Engineer: The target is a periplasmic protein from Sulfurospirillum.

Target sequence: MKKLLILVGLLTSMYAIPPCELPDEKVCMYLYKGGMNAEIIITNLSTDTVLVTYASASLDGNSKTIRNLKLSSGQTFTMLQSRYKTYDQKPYYHINSFEYKALK

Starting minibinder: GRKIISLRVPKTLREGWRIVSAAYADDDGERYNIRINAKDLAEIASDIREILLQSGASVEMRRYKEDEDYDYYEATDDDDDQ

Analyst: All structures and binding changes here come from computational predictions of each variant's interface, not from measurements.

Engineer: Binder Ile19, in strand 2, has no steady contact with the target. Does Ile19→Asn weaken binding?

Analyst: Yes, the predicted loss is large, and the starting sequence remains the working design. The variant has no reliable placement on the target. Contacts don't explain this, though a polar asparagine may support the strand less well than a branched, hydrophobic isoleucine.

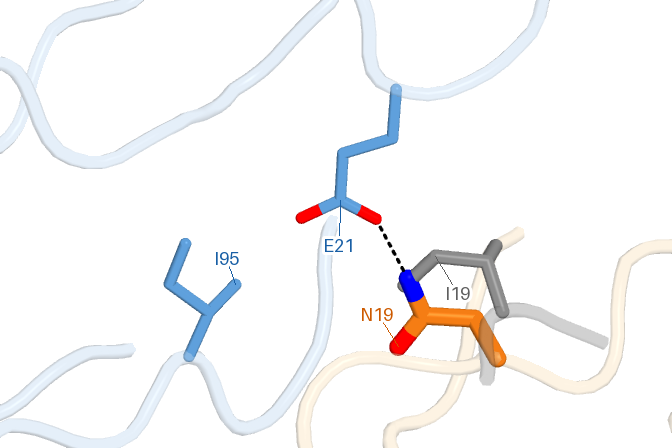
Binder Ile19→Asn, with the old side chain in gray, the new one in orange, and target Glu21 and Ile95 in blue. Only one of the repeated predictions is pictured each time, with dashes for its possible hydrogen bonds; only those that persist from model to model count as bonds in the text.

Engineer: Binder Arg8, in strand 1, touches target Leu22 and forms a salt bridge with Glu25, while binder Lys39, in a loop, rests against target His94. What is the expected outcome of Arg8→Val/Lys39→His?

Analyst: Binding is likely comparable, so the working design stays. Val8 keeps the Leu22 contact without the salt bridge, and His39 only grazes His94. A new salt bridge from binder Lys65 to target Asp24 may offset the losses.

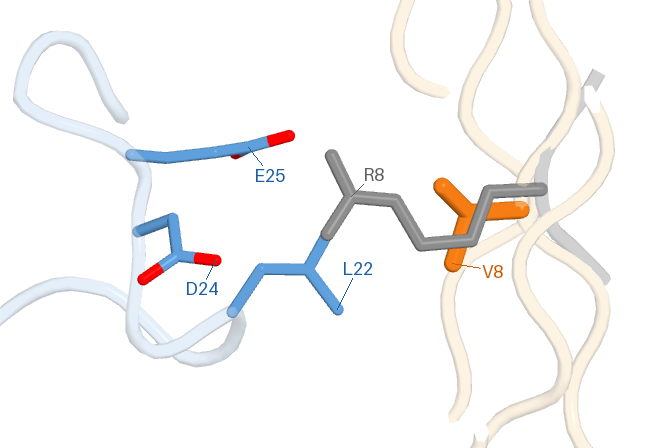
Binder Arg8→Val with target Leu22, Asp24 and Glu25.

Engineer: In strand 3, binder Glu30 touches target Lys101. Binder Asn37 contacts target His94 and hydrogen-bonds to the backbones of Ile95 and Asn96. Will Glu30→Gln/Asn37→Tyr let the binder engage more strongly?

Analyst: Yes, more strongly in the prediction, and this becomes the working design. Gln30 still touches Lys101. Tyr37 keeps the backbone pairing with Asn96, lies against Ile95 and hydrogen-bonds to the backbone of target Met29. Elsewhere, binder Arg14, Glu15 and Ser21 gain contacts. Tyrosine's broad ring and longer reach plausibly help, but neither mutation is tested alone.

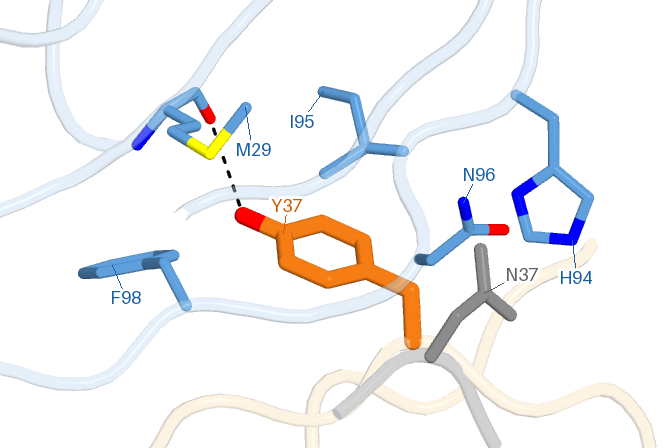
Binder Asn37→Tyr with target Met29, His94, Ile95, Asn96 and Phe98.

Engineer: Binder Arg35, in strand 3, forms a salt bridge with target Glu25, pairs backbones with Phe98 and hydrogen-bonds to Tyr100. Binder Leu53, in a loop, has no lasting target contact. How does Arg35→Tyr/Leu53→Asp rank against the working design?

Analyst: The working design is predicted to bind far more strongly. The variant finds no dependable binding position. Removing the positive charge beside Glu25 is a plausible cause, although this pair cannot separate the mutations.

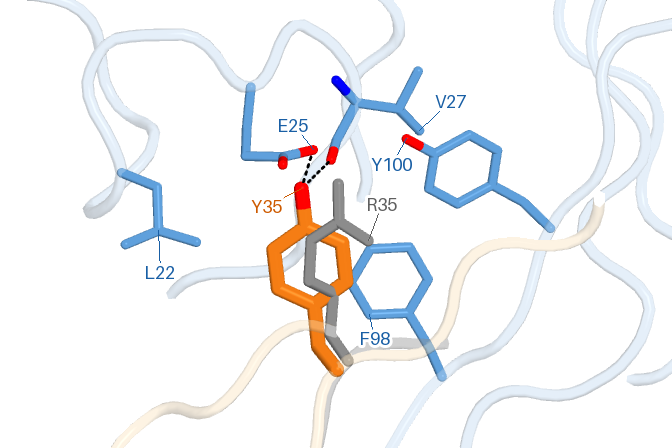
Binder Arg35→Tyr with target Leu22, Glu25, Val27, Phe98 and Tyr100.

Engineer: Binder Tyr70, in strand 5, only brushes target Leu22 and Asp24. Does Arg35→Tyr/Tyr70→Val weaken binding?

Analyst: Yes, predicted binding falls sharply, and the arrangement of the complex is uncertain. This variant shares Arg35→Tyr with the previous one, which casts suspicion on that mutation without clearing Val70.

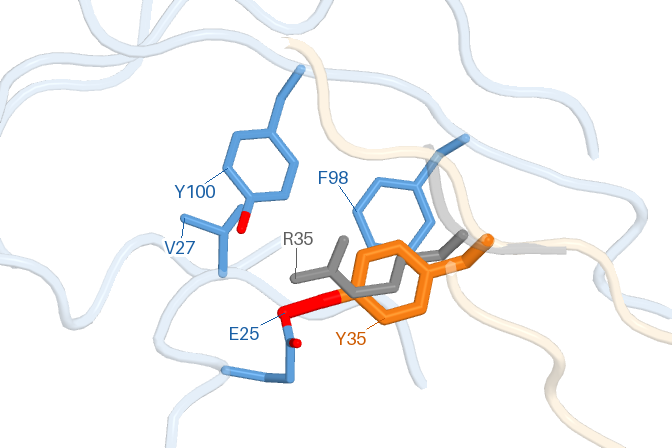
Binder Arg35→Tyr with target Glu25, Val27, Phe98 and Tyr100.

Engineer: Binder Arg8 now forms salt bridges with target Asp24 and Glu25, and binder Tyr37 meets target Met29, Ile95 and Asn96. What should we expect from Arg8→His/Tyr37→Leu?

Analyst: Binding is expected to be severely impaired, with no trustworthy bound structure. Histidine is shorter than arginine and mostly neutral, and leucine has no hydroxyl to offer the Met29 backbone. Either loss could matter.

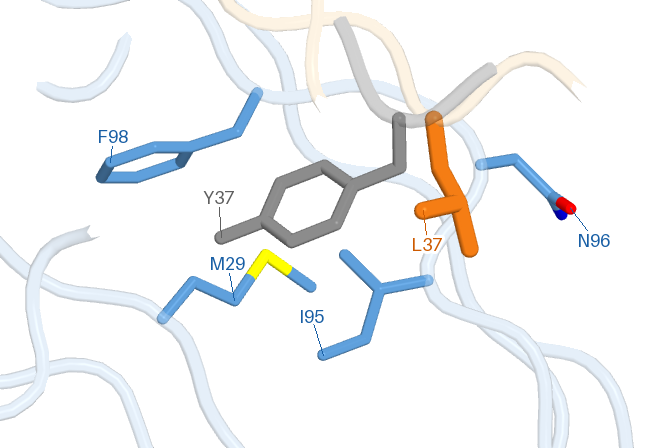
Binder Tyr37→Leu with target Met29, Ile95, Asn96 and Phe98.

Engineer: In strand 3, binder Tyr32 lies against target Thr53, Glu99 and Lys101, and binder Asn33 pairs backbones with target Tyr100. Will Tyr32→Arg/Asn33→Val strengthen engagement?

Analyst: No, it is predicted to bind much less strongly, and its position is unresolved. Arginine may be a poor substitute for a flat ring next to the positive Lys101. Valine could in principle keep the backbone pairing, but it also changes the side chain against Tyr100.

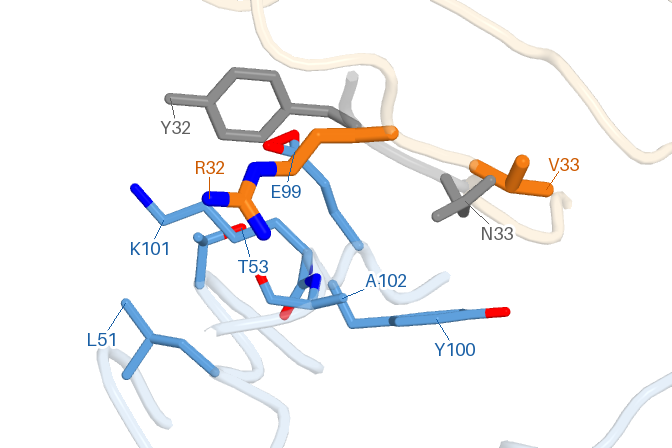
Binder Tyr32→Arg/Asn33→Val laid onto the earlier pose, with target Thr53, Glu99, Tyr100 and Lys101.

Engineer: Binder Ala23, in strand 2, makes no regular target contact, while binder Arg35 holds target Glu25, Phe98 and Tyr100. Which binds more strongly, Ala23→Asn/Arg35→His or the working design?

Analyst: The working design, according to the prediction. Asn23 gains no steady contact. His35 keeps the Phe98 backbone pairing and hydrogen-bonds to Glu25, but the salt bridge and the bond to Tyr100 disappear, as do hydrogen bonds from binder Glu15 and Ser21. Histidine may replace arginine only in part, though Asn23 could also contribute.

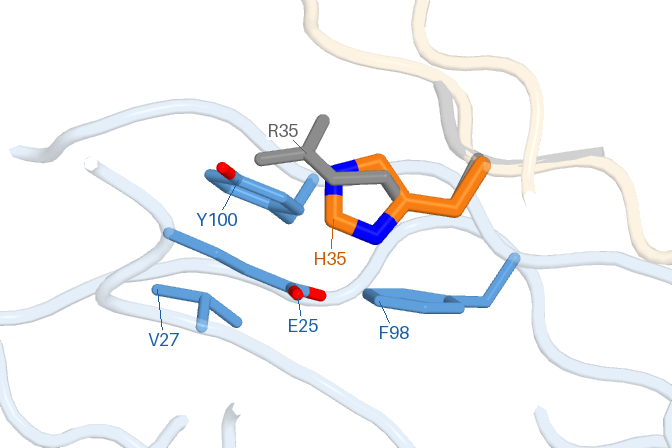
Binder Arg35→His with target Glu25, Val27, Phe98 and Tyr100.

Engineer: Binder Arg14, in a loop, touches target Glu21, and binder Arg31, in strand 3, skims target Lys101. Does Arg14→Lys/Arg31→Trp weaken binding?

Analyst: Yes, computed binding is much weaker, with no well-defined complex. These modest contacts don't explain so large a drop. Lysine's shorter reach or tryptophan's bulk might be responsible.

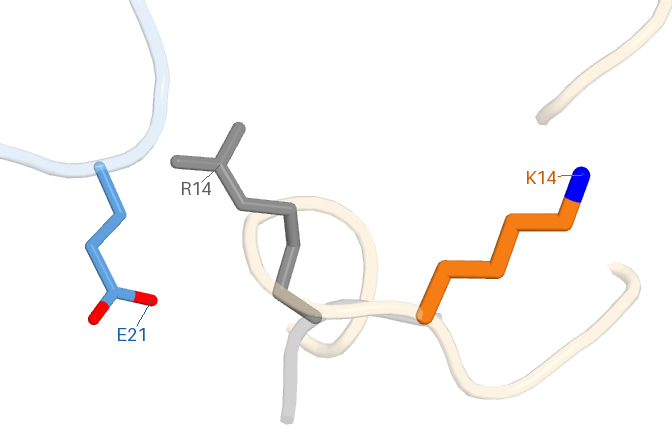
Binder Arg14→Lys laid onto the earlier pose, with target Glu21.

Engineer: Binder Ser21, in strand 2, hydrogen-bonds to target Glu25, the salt-bridge partner of binder Arg35. What is the outlook for Ser21→Asn/Arg35→Met?

Analyst: Predicted binding is greatly impaired, and no reliable contacts can be assigned. Methionine is long but uncharged, and asparagine may not fit where serine does, so the pair may leave Glu25 poorly matched.

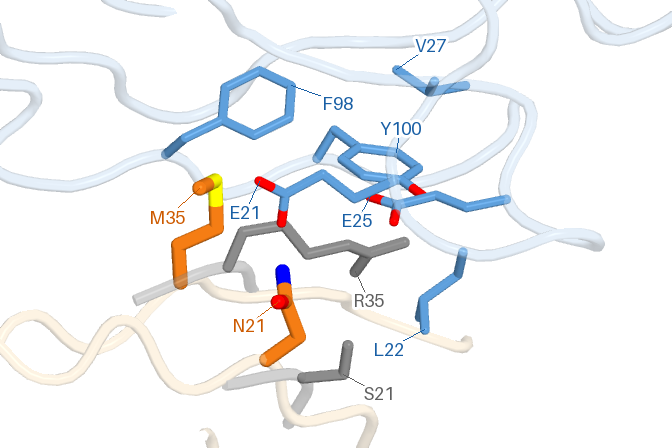
Binder Ser21→Asn/Arg35→Met with target Glu21, Leu22, Glu25, Phe98 and Tyr100.

Engineer: Binder Arg8 pairs with target Asp24 and Glu25, and binder Tyr70 lightly touches target Leu22 and Asp24. Will Arg8→Lys/Tyr70→Lys give a stronger hold?

Analyst: No, the modelled hold is far weaker, without a settled placement. Positive charge alone seems insufficient for this acidic loop of the target. An earlier variant tolerates valine at binder position 8, so losing Tyr70 may matter, but the backgrounds differ.

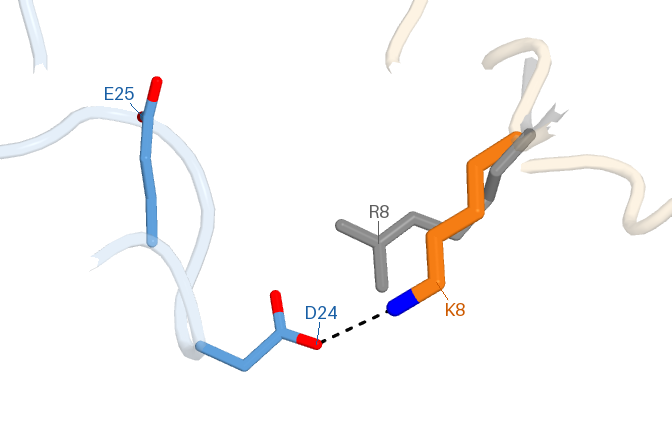
Binder Arg8→Lys with target Asp24 and Glu25.

Engineer: Take binder Arg35→Tyr alone, replacing the side chain that reaches target Glu25 and Tyr100. How does it rank against the working design?

Analyst: The working design is predicted to be far stronger, and the variant cannot be placed with confidence. This mutation is therefore enough to cause a large loss. Tyrosine, histidine and methionine all lack arginine's dependable positive charge, which suggests that the Glu25 salt bridge is important.

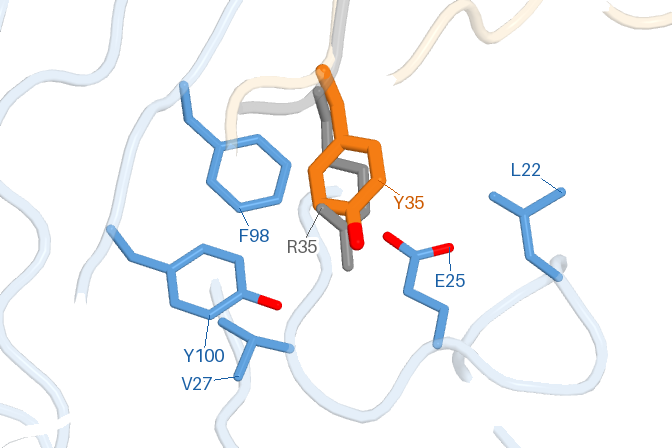
Binder Arg35→Tyr with target Leu22, Glu25, Val27, Phe98 and Tyr100.

Engineer: Binder Ile34, in strand 3, sits against target Glu99. Does Ile34→Leu weaken binding?

Analyst: No, it strengthens predicted binding and joins the working design. Leu34 itself only brushes target Tyr54, Phe98 and Glu99. Binder Arg2 gains a salt bridge with Glu99, and binder Ile36 and Lys39 meet target Ser97 and His94, respectively, while binder Arg14, Glu15 and Ser21 lose contacts. Moving the side chain's branch away from the backbone may let the strand settle differently.

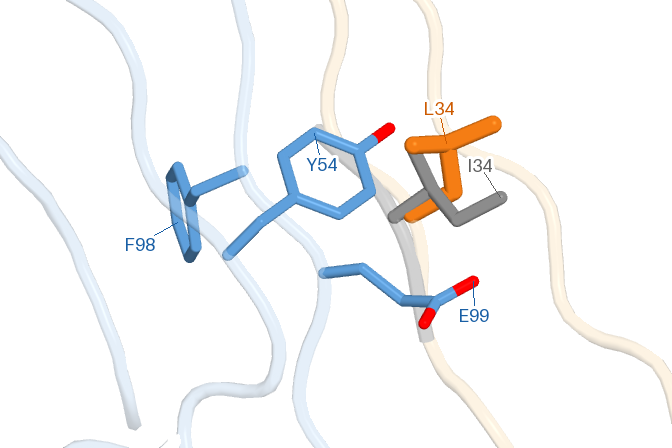
Binder Ile34→Leu with target Tyr54, Phe98 and Glu99.

Engineer: With Leu34 in place, binder Arg35 still engages target Glu25, Phe98 and Tyr100, and binder Leu53 still has no steady partner. What is expected of Arg35→Tyr/Leu53→Asp now?

Analyst: Binding is likely impaired, so the pair is not kept. This time the modelled complex holds together: Tyr35 lies against Glu25, Phe98 and Tyr100 and retains the backbone pairing, while Asp53 makes no lasting contact. Ring packing apparently does not make up for the salt bridge.

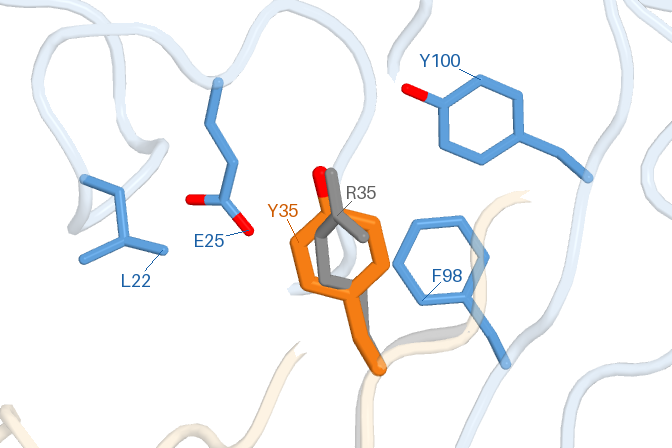
Binder Arg35→Tyr with target Leu22, Glu25, Phe98 and Tyr100.

Engineer: Neither binder Leu53 in its loop nor binder Asp77 in strand 5 steadily touches the target. Will Leu53→Asp/Asp77→Val make the binder engage more strongly?

Analyst: Yes, far more strongly by prediction, and both mutations enter the working design. Neither new residue has a steady target contact, so the effect looks indirect. Binder Arg14 gains a salt bridge with target Glu21 and a hydrogen bond to its backbone, and binder Ile19 also meets Glu21. The binder's Arg2 salt bridge goes, along with its Tyr37 contacts to target Met29 and Phe98. Aspartate often suits loops and valine suits strands, so the fold may benefit, but neither mutation can take the credit alone.

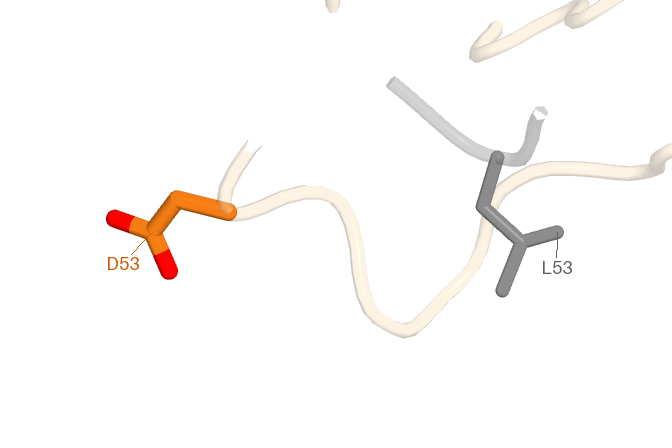
Binder Leu53→Asp, with the old binder laid onto the new pose and no target residue close enough to draw.

Engineer: Binder Ile19 now rests against target Glu21 and Leu22, and binder Asn33 pairs with target Tyr100. Does Ile19→Glu/Asn33→Gly weaken binding?

Analyst: Yes, the predicted drop is large, leaving no credible bound arrangement. Glutamate may be repelled by Glu21 and, like asparagine earlier, removes a hydrophobic side chain. Glycine may also loosen the pairing strand.

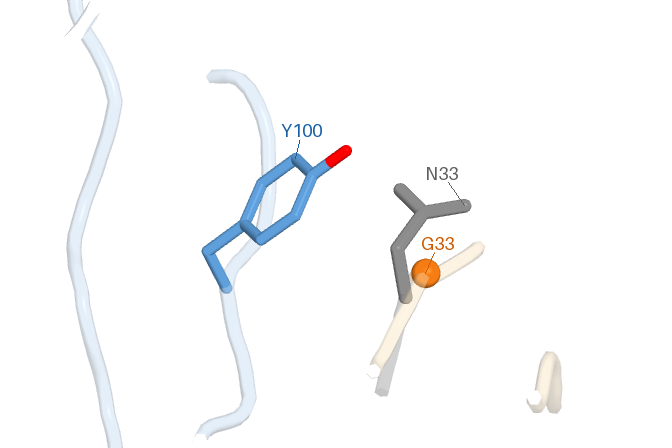
Binder Asn33→Gly laid onto the earlier pose, with target Tyr100.

Engineer: Binder Asn33 also lies against target Tyr100, and binder Ile36, further along strand 3, grazes target Asn96 and Ser97. Which ranks higher, Asn33→Leu/Ile36→Ser or the working design?

Analyst: The working design is expected to bind much more strongly, and the variant's placement is uncertain. Serine may deprive the strand of hydrophobic support, or leucine may fit poorly beside Tyr100. Their effects cannot be separated here.

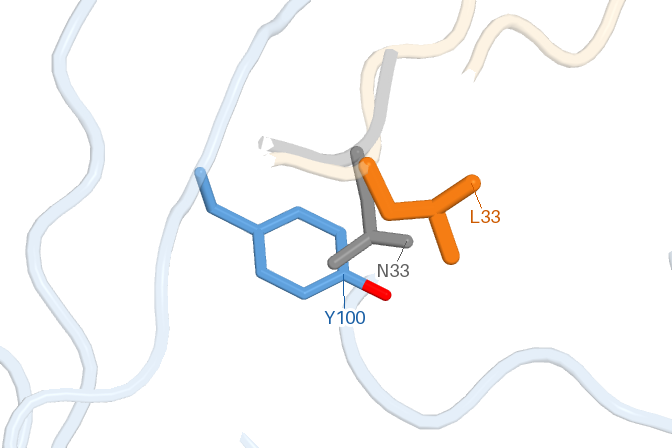
Binder Asn33→Leu laid onto the earlier pose, with target Tyr100.

Engineer: Which design is best overall?

Analyst: The one carrying Glu30→Gln/Ile34→Leu/Asn37→Tyr/Leu53→Asp/Asp77→Val. Its predicted binding is far better than the starting design's, and its interface is modelled with confidence.

Final sequence: GRKIISLRVPKTLREGWRIVSAAYADDDGQRYNLRIYAKDLAEIASDIREILDQSGASVEMRRYKEDEDYDYYEATVDDDDQ

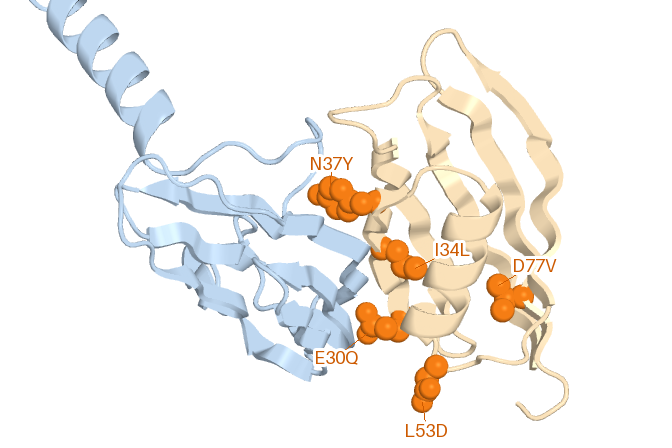
The whole final complex, with the target in pale blue, the binder in pale orange and side chains that differ from the start as orange spheres.

Engineer: What does this target want from a binder?

Analyst: The predictions favor a strand that pairs with the target's own, joining the backbones of binder positions 33, 35 and 37 to target Tyr100, Phe98 and Asn96. The best-supported side chains are arginine at 35, facing target Glu25, and leucine at 34, since single mutations test both. Tyrosine at 37, against target Ile95, is favored together with glutamine at 30.

Around that strand, the modelled interface uses aromatic binder Tyr24 and Tyr32 against target Glu99, hydrophobic binder Ile19 against target Glu21 and Leu22, and positive binder Arg14 at Glu21. Binder Trp17 meets target His94, and binder Ile51 meets target Tyr54, Ser97 and Glu99, though neither is varied. Away from the interface, binder Asp53 and Val77 are favored as a pair.

The predictions argue against losing the charge at binder position 35 or putting a polar residue at 19. Replacing binder Tyr32, Asn33, Ile36 or Tyr70 also looks risky, although that evidence comes only from paired mutations.